Reading a minibinder interface on a DUF1330 protein

The surface covered by the binder has two parts: an arginine-rich helix and, beside it, strands bearing hydrophobic side chains. It belongs to a DUF1330 domain-containing protein from Pseudomonadota. Every structure and binding effect described here is computed, not measured.

Target sequence: MSAYIVFDIDVQDPEAYREYVRLARPSVAQYGGKVLALSDAVEAVEGDWQPRRIVIIEFADAAGARAWLDSPEYGQAKPIRHRTARARVVVVPGL

Starting binder sequence: SSAEVKQFYSAVDMLTPDEAMETIERLMRQARRRGDLDAFRMLREVREELRRFLRSQAALAASGAPLSPEESNRAYDAAIDRMREKMERFLN

Backbone model:
Amino acid sequence: MSAYIVFDIDVQDPEAYREYVRLARPSVAQYGGKVLALSDAVEAVEGDWQPRRIVIIEFADAAGARAWLDSPEYGQAKPIRHRTARARVVVVPGL
Amino acid sequence: SSAEVKQFYSAVDMLTPDEAMETIERLMRQARRRGDLDAFRMLREVREELRRFLRSQAALAASGAPLSPEESNRAYDAAIDRMREKMERFLN
Repeated sequence: MSAYIVFDIDVQDPEAYREYVRLARPSVAQYGGKVLALSDAVEAVEGDWQPRRIVIIEFADAAGARAWLDSPEYGQAKPIRHRTARARVVVVPGL
Repeated sequence: SSAEVKQFYSAVDMLTPDEAMETIERLMRQARRRGDLDAFRMLREVREELRRFLRSQAALAASGAPLSPEESNRAYDAAIDRMREKMERFLN
């Protein structure tokens, strides 16, 4: 069953963050990921959660999602995200 | 009035060329349904930048000289920059 990676990202350095995106983008497709949603205009409906940027990427299963997260290809981009943004990242198994 | 352009602007740098084409065409239909012809026309101009990139890649492949994956990603980055510049003028 499908699995989803959800990123809740607060971009601290927008110009430098673009380099992360340029490096990460090809790795998503290389590992079979599909971007389902990406928005900087997220509507907070309830609770005290105020997300700035939400990205949802679908993978064929949780193992595939983990393989991408731990891949050498994404690993080139990941440190840039860590120093240019604060993020919370989860893997959500599909039904 | 600018929702579809904002949506494409924030997403495009994470999308493959095929995903970007699917997305921009969907957003163009959405803008048309809402009667926002300015957004529709801007997205159409942006789609032409994407089409230009795709035609360039197809021409190189047909001539037996396709770009390497890294070269193609850099060429696509340049196309993304041009698309974003057009949208920035519209959104500002």

The target helix presents Arg18, Val21, Arg22 and Arg25, with Val35, Leu38 and Arg53 on the strands. The 92-residue binder meets them mainly through helices 1 and 4. All edits are to the binder, and each variant is built on and compared with the parent, the best design so far.

1. Leu15Trp changes a loop residue resting on target Val35, while Asp77Ile changes a helix 4 residue that touches target Arg22 and salt-bridges Arg25. Predicted affinity falls sharply, and no reliable complex emerges. Loop crowding or the loss of a polar arginine partner could be responsible.

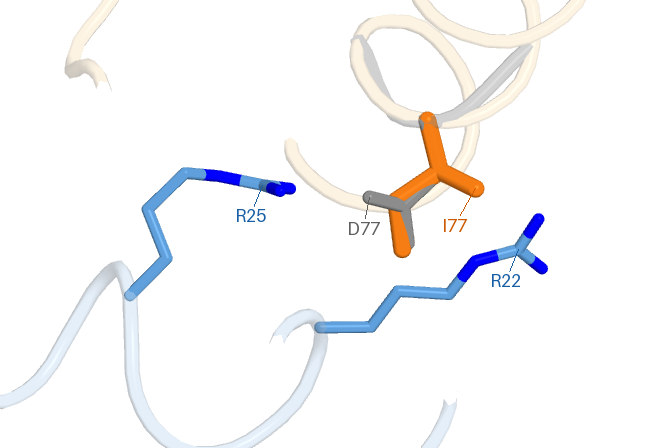
Asp77Ile, overlaid on the parent's pose near target Arg22 and Arg25, with the old side chain gray, the new one orange and target residues blue. In every panel, a dashed line is a polar contact in that particular model; the text goes by what most predictions agree on, which may be fewer bonds.

2. Ala11Phe enlarges a helix 1 residue lying against target Leu38. In this model, the edit appears to weaken binding. The ring still touches Leu38, but binder Leu15 loses target Val35, suggesting that the bulk displaces neighboring packing.

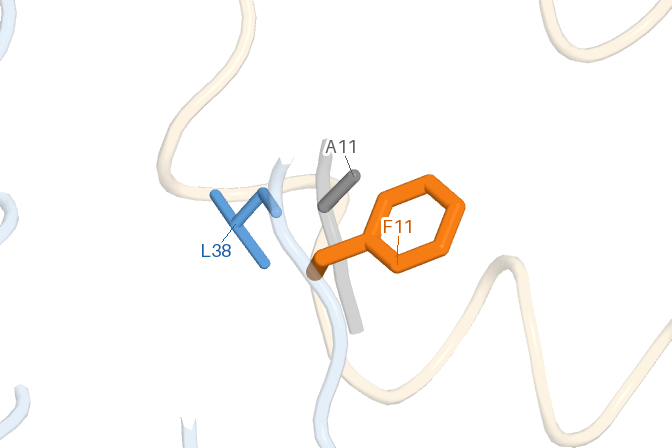
Ala11Phe beside target Leu38.

3. Asp13Arg reverses a helix 1 charge at a residue that touches target Val21 and hydrogen-bonds to Arg25 through backbone. The variant should bind about as well as the parent. Both contacts survive, and new packing on target Arg18 may offset the repulsion between the two arginines.

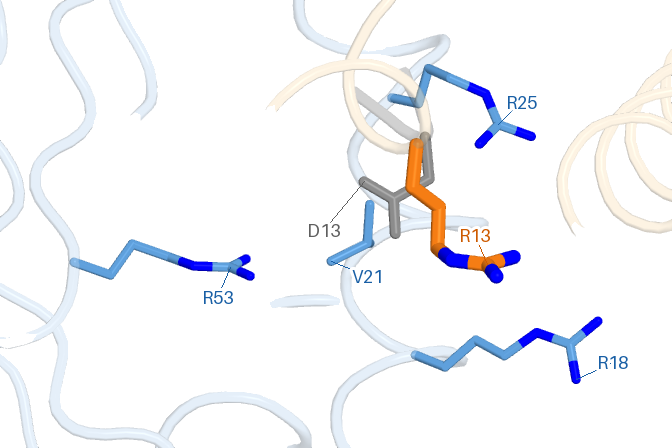
Asp13Arg with target Arg18, Val21, Arg25 and Arg53.

4. In helix 4, Asn73Leu replaces a hydrogen-bond partner of target Arg25, and Asp81Arg replaces a salt-bridge partner of Arg18 and Arg22. With these installed, the binder is predicted to be far inferior. Its placement becomes uncertain, plausibly because one edit removes a polar contact and the other brings positive charge to a positive surface.

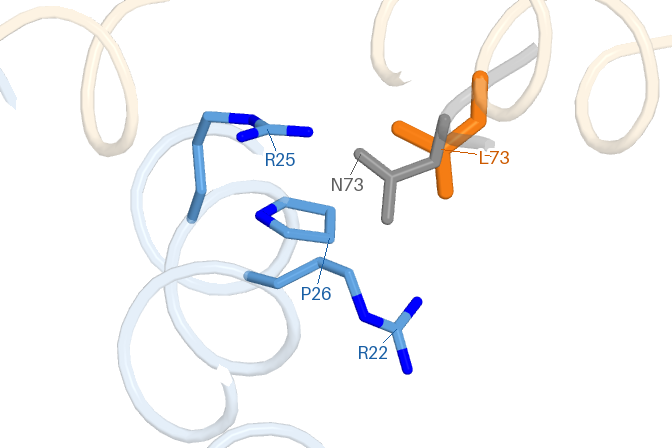
Asn73Leu near target Arg22, Arg25 and Pro26.

5. Asp13Glu lengthens the acid beside target Val21 and Arg25. The modelled grip is tighter than before. Glu13 keeps those contacts and reaches target Arg53 with a salt bridge, a likely benefit of the extra methylene. Binder Ser10 gains a hydrogen bond to target Asp40, though Ala11 leaves Leu38. This variant becomes the parent.

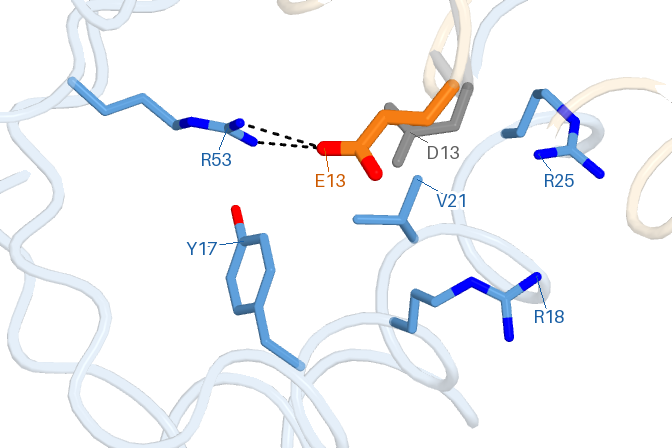
Asp13Glu among target Arg18, Val21, Arg25 and Arg53.

6. Asp77Tyr replaces an acid that now bridges target Arg18 and Arg25 and leans on Arg22. Computed affinity drops steeply, leaving no dependable binding geometry. A large ring probably fits poorly among these arginines.

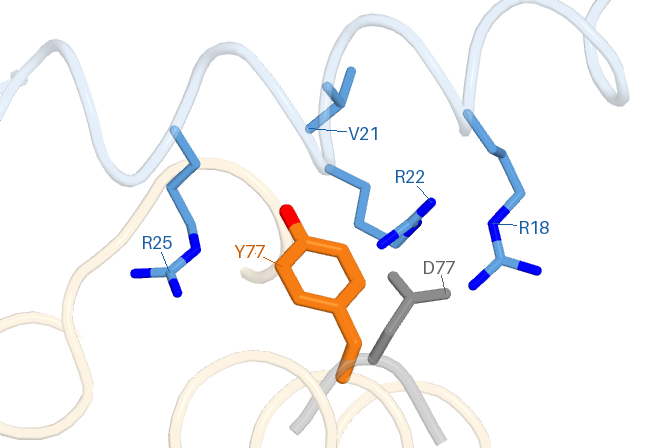
Asp77Tyr facing target Arg18, Arg22 and Arg25.

7. Glu70Leu alters a helix 4 position without lasting target contact. Asn73Asp alters one that touches target Pro26 and hydrogen-bonds to Arg25 and the Arg22 backbone. In the model, the pair leaves binding much weaker. Leu70 stays unengaged, while Asp73 salt-bridges Arg25 but loses the other contacts. Aspartate lacks the amide hydrogens that donate to a backbone carbonyl, which may contribute.

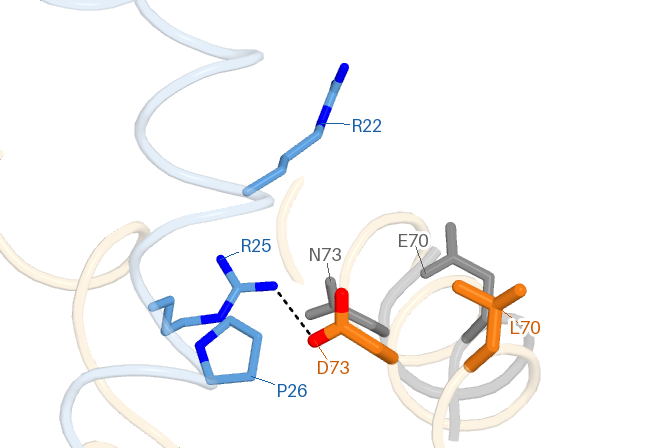
Asn73Asp and Glu70Leu, with target Arg22, Arg25 and Pro26.

8. Asn73Asp returns with Glu70Lys, at the same noncontacting position, and Asp81Glu, at the acid paired with target Arg18. This variant should bind less tightly than the parent. Glu81 bridges both Arg18 and Arg22, but Asp73 again holds only Arg25, and binder Glu13 trades target Arg53 for Arg18. The shared Asn73Asp is a suspect, although it is never tested alone.

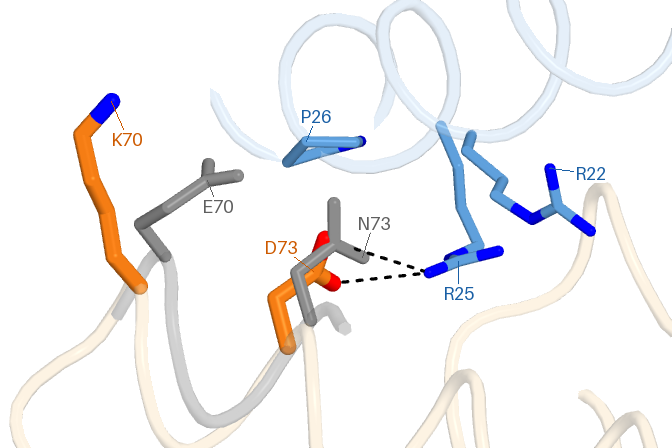
Asn73Asp and Glu70Lys, with target Arg22, Arg25 and Pro26.

9. Glu13Gln neutralizes the partner of target Val21, Arg25 and Arg53, and Leu15Arg puts a charge where the loop meets Val35. The resulting binder is expected to be much poorer. Gln13 retains only the backbone bond to Arg25, and Arg15 exchanges packing on Val35 for a bond to its backbone. Losing both hydrophobic contacts and a salt bridge probably outweighs that gain.

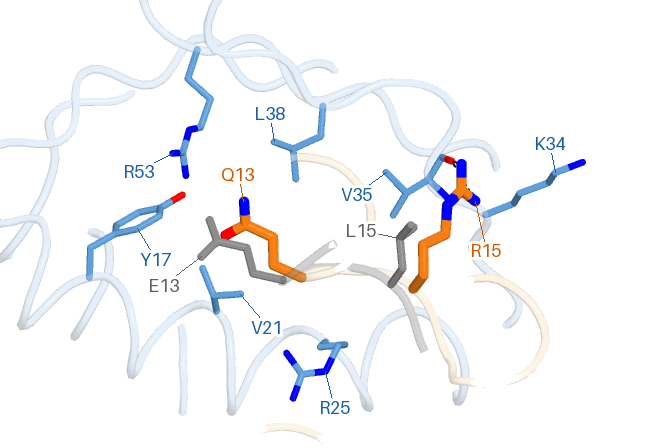
Glu13Gln and Leu15Arg near target Val21, Arg25, Val35 and Arg53.

10. Glu13Asp shortens the acid reaching target Arg53, while Glu70Arg reverses a charge with no persistent partner. The predicted grip is essentially unchanged. Asp13 bridges target Arg18 and Arg22 instead, binder Met14 gains target Val35, and Arg70 stays unengaged. These gains may balance the lost bonds, so the parent is retained.

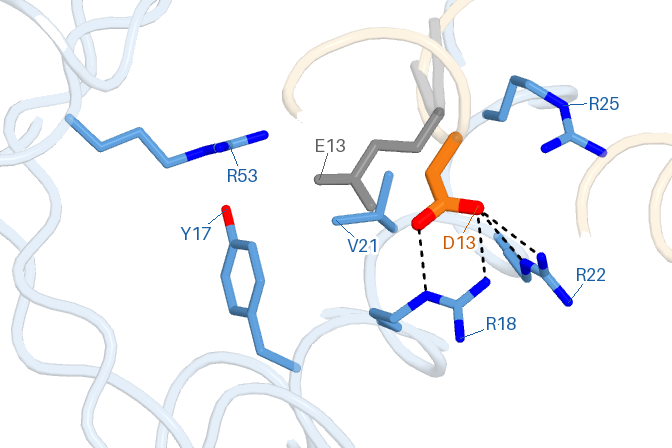
Glu13Asp among target Arg18, Val21, Arg22, Arg25 and Arg53.

11. Ser10Pro removes helix 1's hydrogen bond to target Asp40, and Asp77Asn neutralizes the acid bridging Arg18 and Arg25. Predicted affinity rises. Pro10 packs against target Leu38 and Asp40, and binder Ala11 regains Leu38. Asn77 hydrogen-bonds to target Arg25 and, through backbone, Arg22, while binder Glu13 shifts from target Arg53 toward Arg18 and Arg22. Position 77 apparently can do without a charge, though neither edit can be credited alone. Both carry forward.

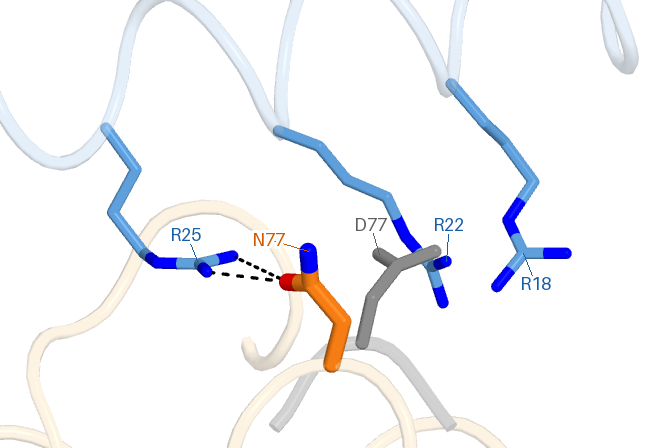
Asp77Asn with target Arg18, Arg22 and Arg25.

12. Gln7Trp changes a helix 1 residue grazing target Leu38, Glu19Tyr a helix 2 residue bonded to the Val35 backbone, and Tyr76Asn a helix 4 ring lying on Arg25. Together they appear to weaken modelled binding greatly, and no trustworthy complex results. Added bulk, a lost backbone bond or lost ring packing could each contribute.

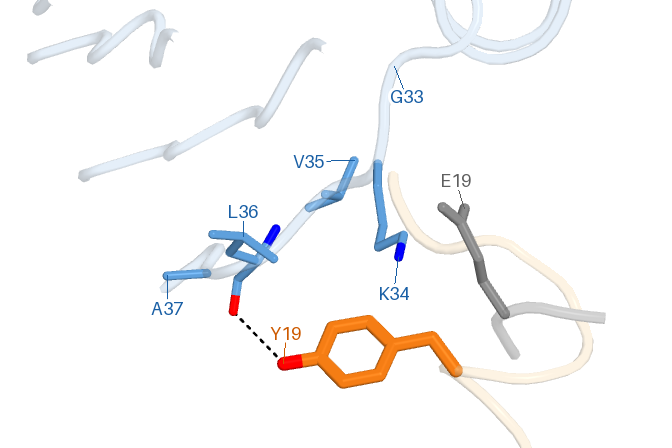
Glu19Tyr beside target residues Gly33 to Ala37.

13. Ala62Gly in helix 3 and Met83Gln in helix 4 alter residues with no stable target contact. The variant should bind far less tightly than the parent. Binder Asn77 loses its backbone bond to target Arg22, but the contacts explain little else. Glycine's low helix propensity or the loss of hydrophobic methionine may unsettle the binder's fold.

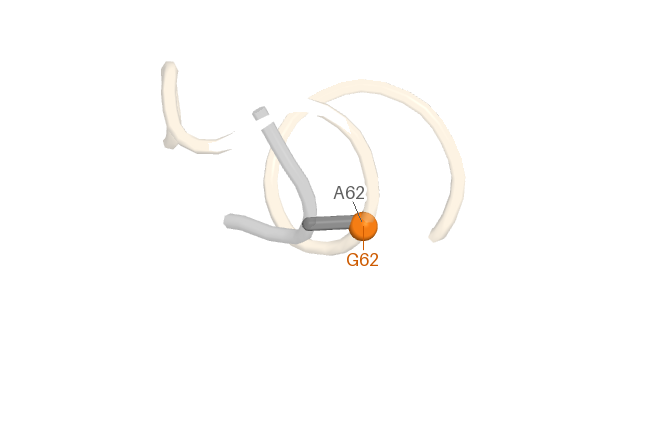
Ala62Gly, with no target residue near enough to draw.

14. Met14Leu changes a helix 1 residue packed on target Val21 and Leu38. Gln7Arg and the loop edit Thr16Ser change residues that only brush the target, the first at Leu38, the second at Arg25 and Ala29. With these installed, the binder is predicted to be superior. Leu14 adds target Val35 to its contacts, as does the packing of binder Glu19, while Pro10 leaves target Asp40. Arg7 and Ser16 remain marginal. Branched leucine may fill the hydrophobic patch better, but it is not tested separately. All three edits enter the parent.

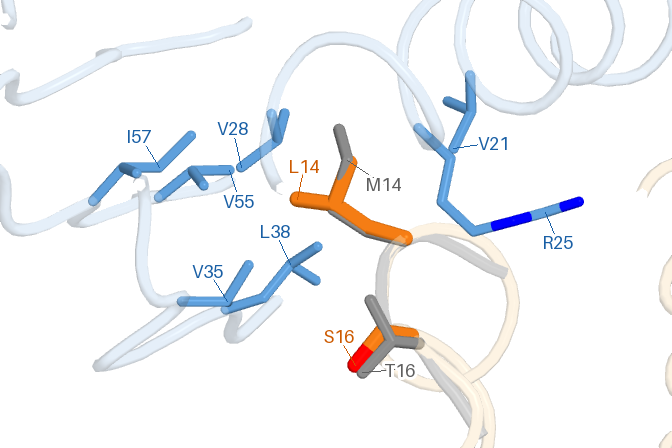
Met14Leu and Thr16Ser near target Val21, Arg25, Val35 and Leu38.

15. Pro10Ser, Glu13Asp and Ser16Thr restore starting residues at positions contacting, respectively, target Leu38, the helix from Arg18 to Arg25, and the edge of Arg25. The computed grip is far looser. Asp13 keeps the same partners, but Ser10 swaps Leu38 for Asp40, and binder Leu15 and Glu19 both release target Val35. Weaker attachment to the strands is a plausible cause.

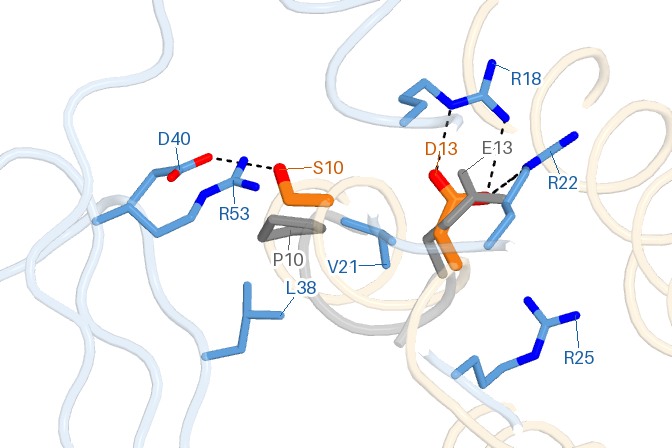
Glu13Asp and Pro10Ser with target Arg18, Arg22, Leu38 and Asp40.

16. Glu13Asp alone shortens the acid that bridges target Arg18 and Arg22 and packs on Val21 and Arg22. Predicted affinity declines sharply. Only the packing on Arg22 disappears, which hardly explains so large a change. Glutamate's length, or its greater helix propensity, may matter. This agrees with variant 5, while the tie in variant 10 suggests that the cost depends on the surrounding sequence.

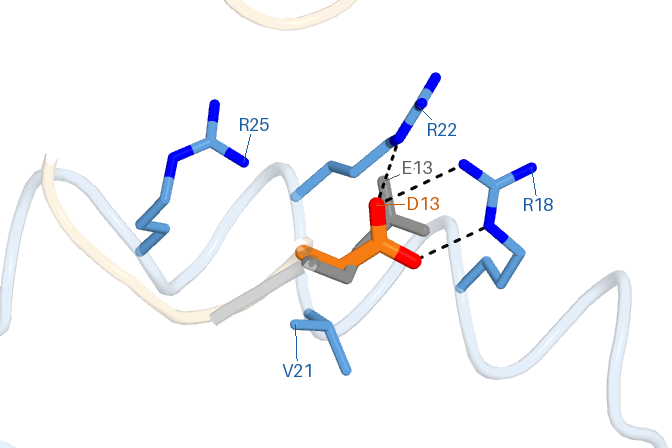
Glu13Asp with target Arg18, Val21, Arg22 and Arg25.

17. In helix 4, Tyr76Leu replaces the ring on target Arg25, Asn77Asp the amide bonded to Arg22 and Arg25, and Arg84Phe a residue touching Arg18 despite their like charges. In this model, binding appears much worse, with no convincing docked arrangement. Earlier parents tolerate Asp77, so suspicion falls more on the other edits or the combination.

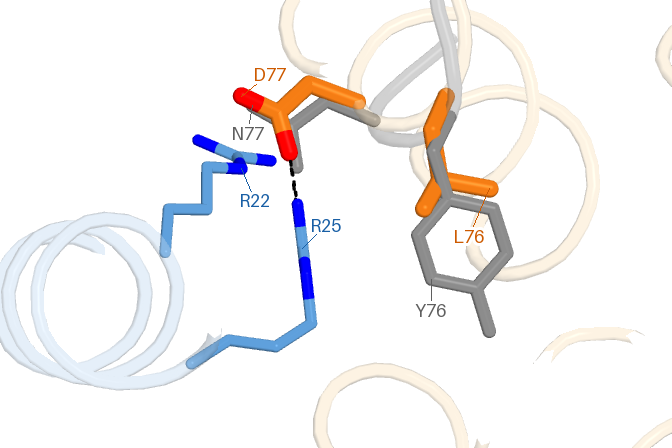
Asn77Asp and Tyr76Leu with target Arg22 and Arg25.

The best design is variant 14, carrying Gln7Arg, Ser10Pro, Asp13Glu, Met14Leu, Thr16Ser and Asp77Asn. Its interface is modelled with confidence, and it is predicted to bind far better than the start.

Final binder sequence: SSAEVKRFYPAVELLSPDEAMETIERLMRQARRRGDLDAFRMLREVREELRRFLRSQAALAASGAPLSPEESNRAYNAAIDRMREKMERFLN

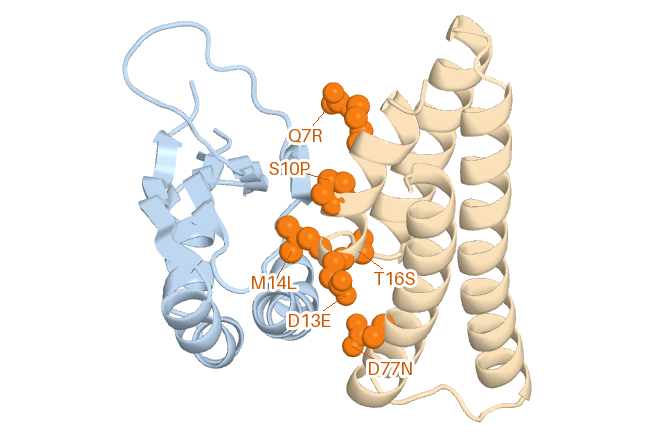
The final complex, with the target pale blue, the binder pale orange and side chains differing from the start as orange spheres.

On the target's hydrophobic patch of Val21, Val35 and Leu38, the predictions favor compact nonpolar binder residues: Pro10, Ala11, Leu14 and Leu15, with Glu19 bonding to the Val35 backbone. Against target Arg18 and Arg22, they favor acids at binder positions 13 and 81, preferably glutamate at 13. Around target Arg25, they favor the binder amides Asn73 and Asn77 and the ring of Tyr76, so a positive surface does not call for acids everywhere.

The predictions disfavor aromatic bulk at binder positions 11 and 77. Less certainly, because these edits come in combinations, they disfavor replacing Leu15, Asn73 or Tyr76, putting positive charge at 81, and disturbing the binder's helices away from the interface.